# Fitting a nanobody to a Phytophthora avirulence protein

A tryptophan stands out in this site on an avirulence protein from Phytophthora megakarya: it is the only aromatic residue in a patch of helices and loops rich in charged side chains.

The target, possibly one domain of the protein: MRLKNTSVKLKENRSLLEWLKYTEAYAWPRGKTLDRLTEVAPEKEVAIFLQGLKNVPSMKTIGHKLQLAQFEQWWRMDMTSHDLAKSLGILKISESMGTEKSILFFEYRLFLLKKALPSTP

The starting nanobody: DVQLQESGGGSVQAGGSLTLSCTASGLVYSIYAMGWYRQAPGKERELIATIRKGGRTNYKDSVQGRFIITRDNTGDNTKSTVTLQMNRLKPEDTAVYYCNTRSYFSKKQTWGQGTRVTVSS

A model of the two together, with the target as the first chain:
Amino acid sequence: MRLKNTSVKLKENRSLLEWLKYTEAYAWPRGKTLDRLTEVAPEKEVAIFLQGLKNVPSMKTIGHKLQLAQFEQWWRMDMTSHDLAKSLGILKISESMGTEKSILFFEYRLFLLKKALPSTP
Amino acid sequence: DVQLQESGGGSVQAGGSLTLSCTASGLVYSIYAMGWYRQAPGKERELIATIRKGGRTNYKDSVQGRFIITRDNTGDNTKSTVTLQMNRLKPEDTAVYYCNTRSYFSKKQTWGQGTRVTVSS
């Protein structure tokens, strides 16, 4: 089944959730899975969707793994946490507090901090 | 969404100079790289110069030292402009030149309409 309407909540699509389980069961490279998701939905919506998957017990692990793969792609493109915040529309963090967007922002910021640590002697 | 407006181009004798300009508007904060491709008749489109958000440049060997890509760093976050200064032009530089952007959040590149450059001997 194909995704429709790029602004629709992806987590409500049962065919998508089963497809994700299929890709994990068949050990798809996570970059390949991400490529398919971003073909049918804006990358921002995919990012928010993956953060939300971490709240679904049966999908938490695949959501986390795909999110890290997406963060790796962003990091290789030199995206900063500021760039992500602007792209998500988080200009006033108090208005976004507790949302999936704000959690996604802090997760990426943590990811970037972790990347900096391995480069320190 | 990003929209591109190109300018410059035209005809010049060998040894001459031209400046191409490309202005991106729309979601410009999501652009991590802008650059120039060219396509001569009967040939494949080829990358000739890029500039990343941090200012890092990269050039095809055949234009290294002759072409200079720069980015306007003025504080207007609604537009992003790059220029390509082309010096010591040769007949083999004759081609249609295309501005290109790459975004953090899109697998599709955005292309300009193309600007013809003709270098006569």

All structures and binding effects described here are computed, and none comes from a laboratory test. Residues are numbered sequentially along each chain, not by an antibody scheme. Each design is made from, and compared with, the best so far, called the template.

## 1. S30E

What happens when Ser30, in the nanobody's CDR1, becomes glutamate? S30E gives a better predicted binder. The starting nanobody has no reliable placement on the target, whereas Glu30 forms a salt bridge with target Lys44 and rests against target Ser87. The charge pair probably helps anchor the loop. This design becomes the template.

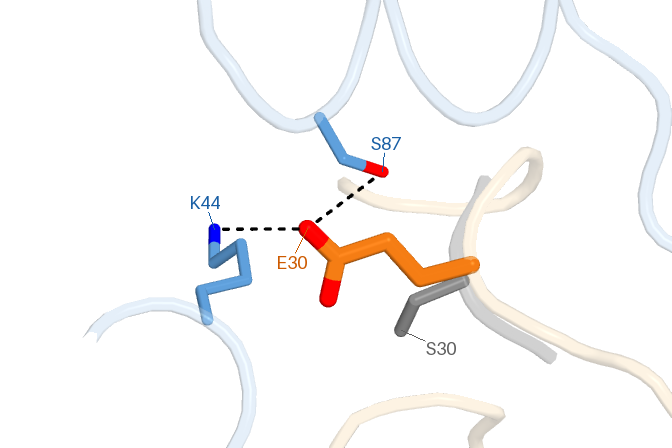
S30E beside target Lys44 and Ser87, with the old side chain gray, the new one orange and target residues blue. Each close-up shows one of several predicted models, with close polar atoms joined by dashes; the text counts only contacts that most of the models share.

## 2. F105W

How does tryptophan compare with Phe105 in CDR3? Predicted binding is about the same with F105W. Phe105 nestles among target Glu43, Lys44, Trp74, Met79 and Ser87. The larger ring keeps these neighbours, reaches target Leu84 and hydrogen-bonds to Ser87, but the nanobody's Lys107 loses its salt bridge with target Asp35. Gains and losses may cancel, and Phe105 stays.

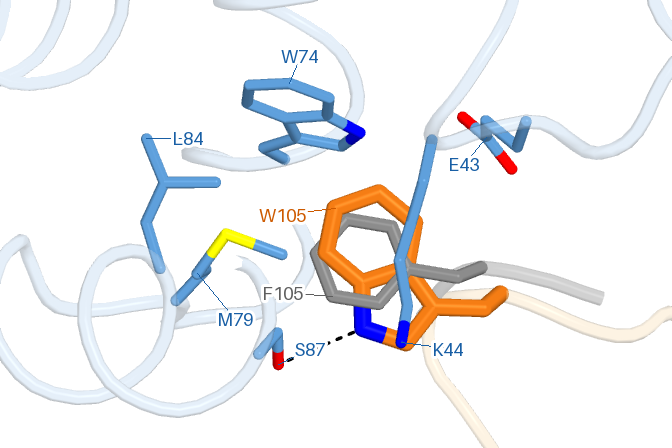
F105W among target Glu43, Lys44, Trp74, Met79, Leu84 and Ser87.

## 3. Y29Q

What does glutamine do in place of CDR1's Tyr29? Y29Q is neither a better nor a poorer predicted binder. Tyr29 lies against target Lys86 and Ser87, while glutamine only grazes Lys86. The nanobody's Glu30 leaves Ser87, and its Tyr104 loses a hydrogen bond to the backbone of target Asp78. In possible compensation, Arg52 in CDR2 gains a salt bridge with Asp78 and a hydrogen bond to the backbone of target Arg76. The template is unchanged.

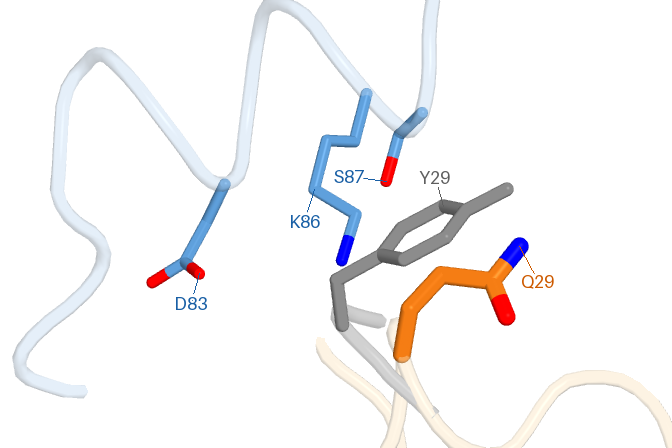
Y29Q near target Asp83, Lys86 and Ser87.

## 4. F105R

What if Phe105 in CDR3 becomes arginine? F105R is a far poorer predicted binder and is set aside. The phenyl ring sits against target Trp74 and Met79, but with arginine the model finds no dependable arrangement of the complex. A positive charge probably suits neither these nonpolar neighbours nor target Lys44, even with target Glu43 close by.

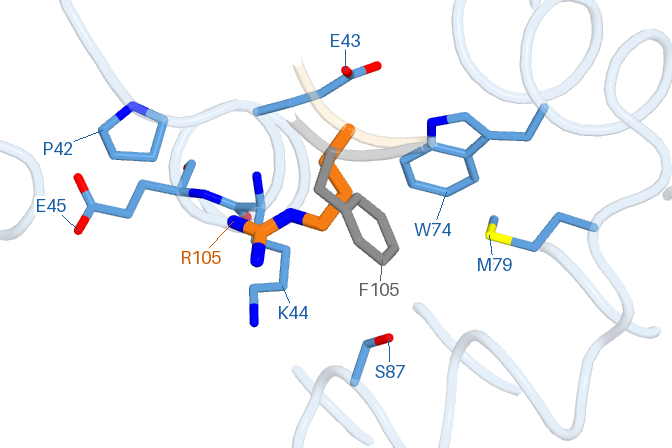
F105R laid onto the template's pose, near target Glu43, Lys44, Trp74, Met79 and Ser87.

## 5. E30D

How does aspartate fare in place of Glu30 in CDR1? The result of E30D is a poorer predicted binder. Glutamate reaches target Lys44 and Ser87, whereas the aspartate design cannot be placed with confidence. The charge is the same but the side chain is one carbon shorter, which suggests that the salt bridge depends on reach. Glu30 remains.

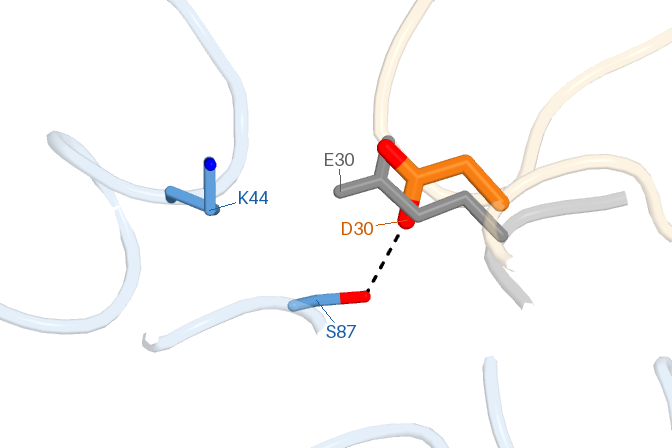
E30D with target Lys44 and Ser87.

## 6. Y104F

What follows from removing the hydroxyl of Tyr104 in CDR3? Y104F leaves predicted binding essentially level. Tyrosine contacts target Met77, Asp78, Met79 and Asp83 and hydrogen-bonds to the Asp78 backbone. Phenylalanine loses that bond and the Asp83 contact but keeps the rest, so the ring seems to matter more than its hydroxyl. The template keeps tyrosine.

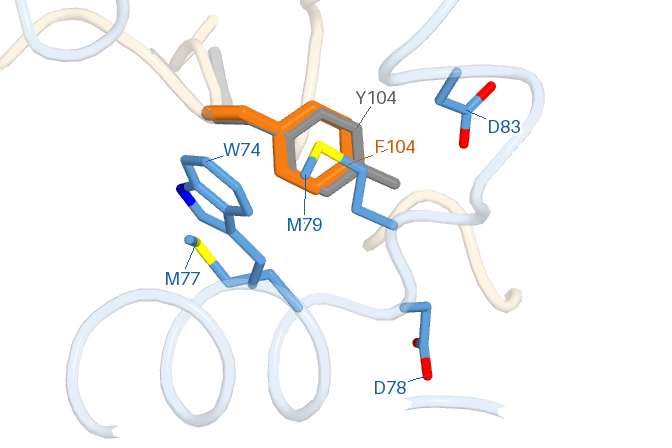
Y104F beside target Met77, Asp78, Met79 and Asp83.

## 7. K107W

What is the effect of tryptophan in place of CDR3's Lys107? K107W makes a much poorer predicted binder and is dropped. Lysine forms a salt bridge with target Asp35 and a hydrogen bond with target Thr38, while tryptophan leaves the docking uncertain. Design 2 lost that salt bridge at no net cost, so the ring's bulk may matter as well as the missing charge.

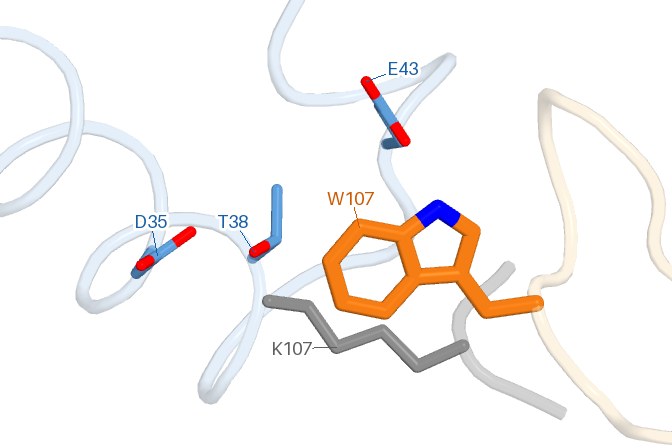
K107W laid onto the template's pose, near target Asp35, Thr38 and Glu43.

## 8. K107Y

And tyrosine at the same CDR3 position? K107Y is a poorer predicted binder, though by less than K107W. Again no trustworthy complex emerges to replace the one where lysine meets target Asp35 and Thr38. Tyrosine can hydrogen-bond, but this polar spot appears to prefer a flexible, positive side chain to either ring. Lys107 stays.

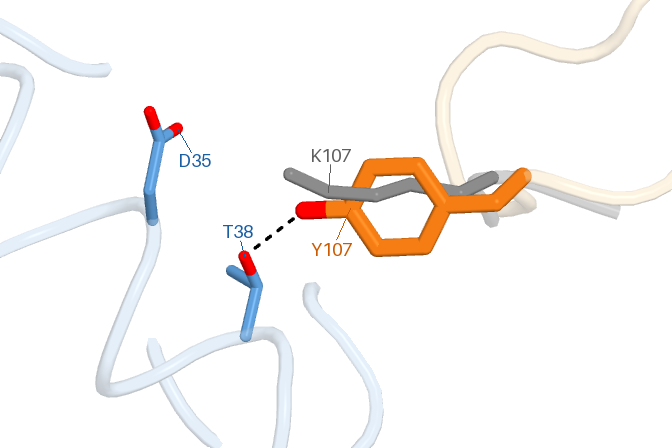
K107Y near target Asp35 and Thr38.

## 9. Y29N

How does asparagine compare with Tyr29 in CDR1? Y29N makes no real difference to predicted binding. A hydrogen bond to target Ser87 replaces the ring's contacts with Lys86 and Ser87, and the nanobody's Arg52 gains a salt bridge with target Asp78. A small polar group seems to serve about as well as the ring. The mutation is not carried forward.

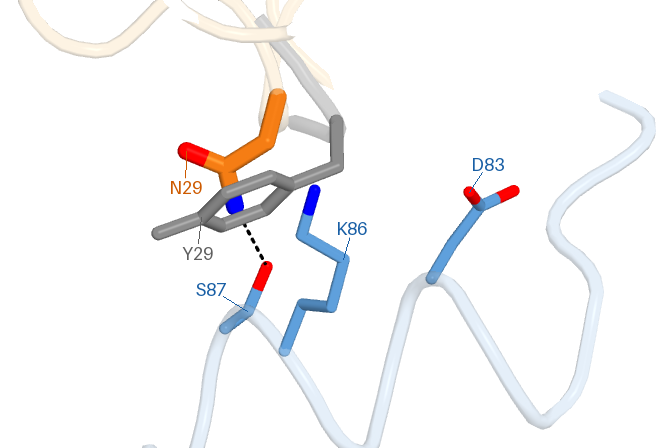
Y29N near target Asp83, Lys86 and Ser87.

## 10. Y29F

What about phenylalanine at position 29 of CDR1? As a predicted binder, Y29F is on a par with the template, which is kept. The ring still leans on target Lys86 and Ser87. The nanobody's Arg52 pairs with target Asp78, while its Tyr104 loses both contact and hydrogen bond with that residue. With three different replacements all neutral, position 29 looks permissive.

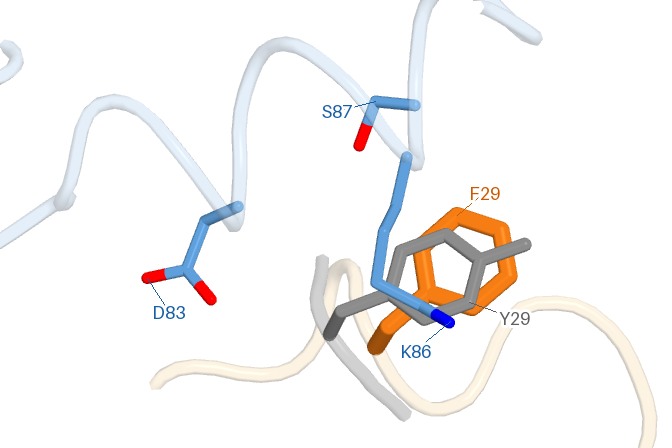
Y29F near target Asp83, Lys86 and Ser87.

## 11. Y104D

What happens when Tyr104 in CDR3 becomes aspartate? Y104D yields a far poorer predicted binder, with no reliable fit to the target. The mutation removes the ring that covers target Met77 and Met79 and would put a negative charge near target Asp78 and Asp83. Lost packing and repulsion could both contribute, and phenylalanine incurs neither to this degree. Tyr104 is retained.

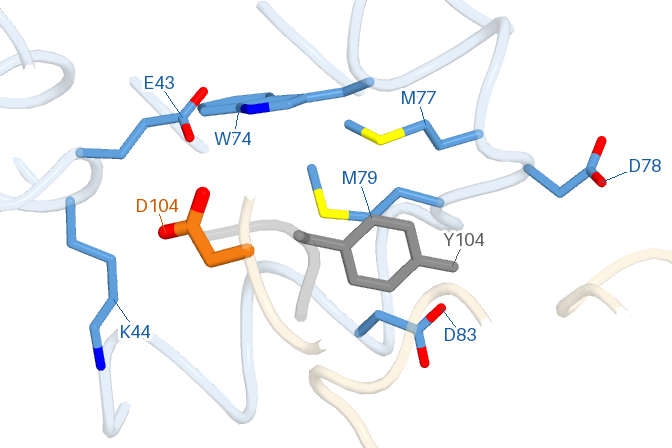
Y104D laid onto the template's pose, near target Met77, Asp78, Met79 and Asp83.

## 12. Y32L

How does leucine do in place of CDR1's Tyr32? Y32L is a poorer predicted binder and is discarded. Tyrosine rests on target Met77, whereas the leucine design has no well-defined position on the target. Leucine usually suits a methionine neighbour, so this contact does not explain the result. Its branched shape may sit awkwardly in the loop.

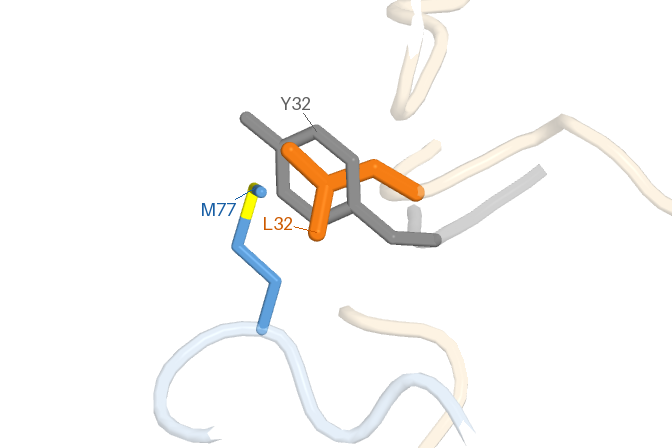
Y32L beside target Met77.

## 13. S106N

What does asparagine do in place of Ser106 in CDR3? With S106N the nanobody is a far better predicted binder. Serine merely brushes target Glu43. Asparagine hydrogen-bonds to the backbone of target Thr38, Ala41 and Glu43 and fits against Pro42 and Glu43, while its own backbone also bonds to Glu43. The longer amide, both donor and acceptor, probably fastens CDR3 to backbone groups that serine cannot span.

Elsewhere, the nanobody's Arg52 engages target Asp78 and the Arg76 backbone, and its Tyr104 loses the bond to the Asp78 backbone. These shifts also occur in the neutral design 3, so the gain more likely comes from the asparagine's own contacts. S106N joins S30E in the template.

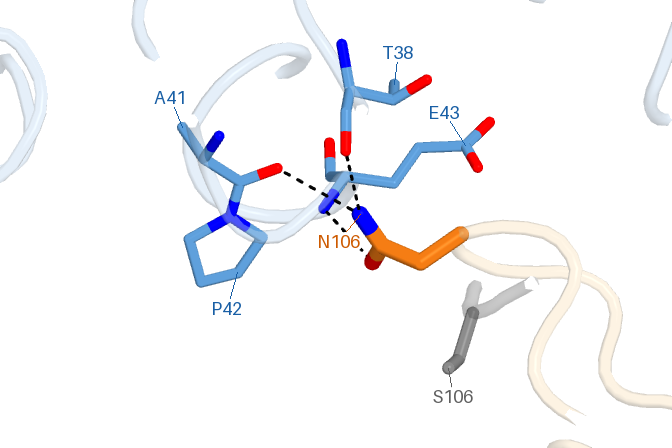
S106N with target Thr38, Ala41, Pro42 and Glu43.

## 14. Y32F

How does phenylalanine compare with Tyr32 in CDR1? Predicted binding holds steady with Y32F. Either ring lies against target Met77 and no other contact changes, so the hydroxyl appears to add little. The template stays as it is.

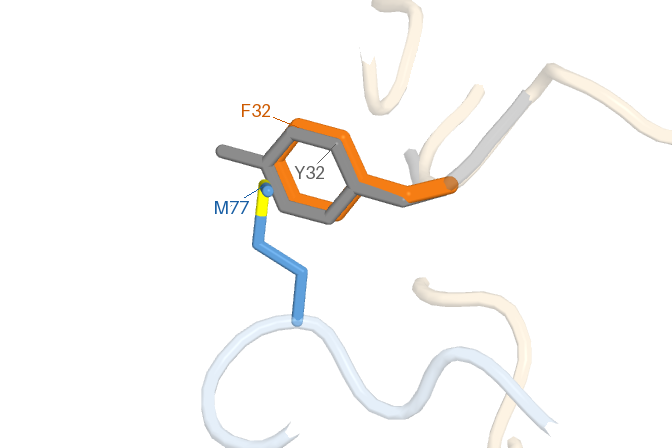
Y32F beside target Met77.

## 15. Y32S

What if Tyr32 in CDR1 becomes serine? Y32S produces a better predicted binder and is kept. Serine still touches target Met77, and CDR2 gains two contacts: Lys53 settles against target Asp78, and the Gly54 backbone hydrogen-bonds to it. A very small side chain may let CDR2 approach more closely. Size cannot be the whole explanation, since leucine fares worse than either larger ring.

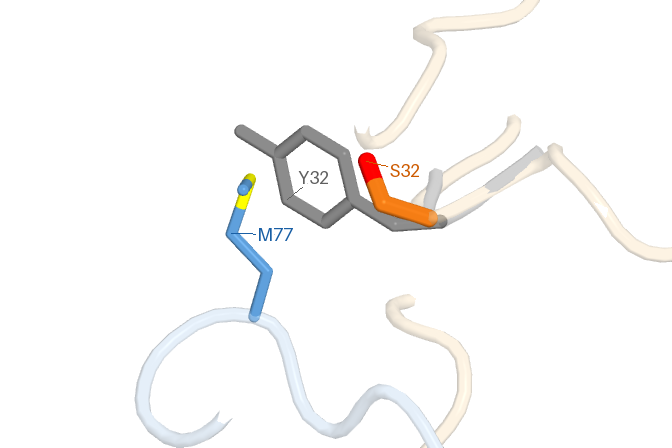
Y32S beside target Met77.

## What this target wants

The best design is S30E/Y32S/S106N, a far better predicted binder than the start, with a confidently modelled interface.

Its sequence: DVQLQESGGGSVQAGGSLTLSCTASGLVYEISAMGWYRQAPGKERELIATIRKGGRTNYKDSVQGRFIITRDNTGDNTKSTVTLQMNRLKPEDTAVYYCNTRSYFNKKQTWGQGTRVTVSS

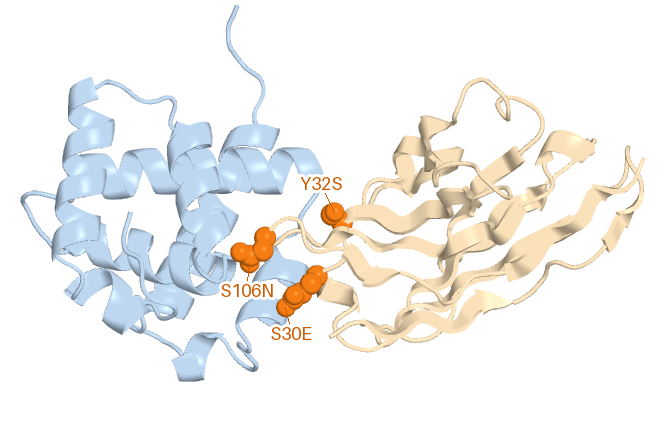
The final complex, with the target pale blue, the nanobody pale orange and the side chains that differ from the start as orange spheres.

In CDR3, the predictions favor aromatic rings at positions 104 and 105, the first against target Met77 and Met79, the second against Trp74 and Met79. Next to them they favor Asn106, whose amide bonds to the target backbone at Thr38, Ala41 and Glu43.

In CDR1, they favor Glu30, long enough to pair with target Lys44, and a small serine at 32 beside target Met77. Position 29 accepts rings and amides alike. In CDR2, Arg52 and Lys53 form salt bridges with target Asp78 and Asp83, and the Gly54 backbone bonds to Asp78, though none of these three nanobody residues was varied.

The predictions argue against aspartate at nanobody positions 30 and 104, arginine at 105 and leucine at 32. They also favor keeping Lys107 over tryptophan or tyrosine, although that lysine is not among the final modelled contacts.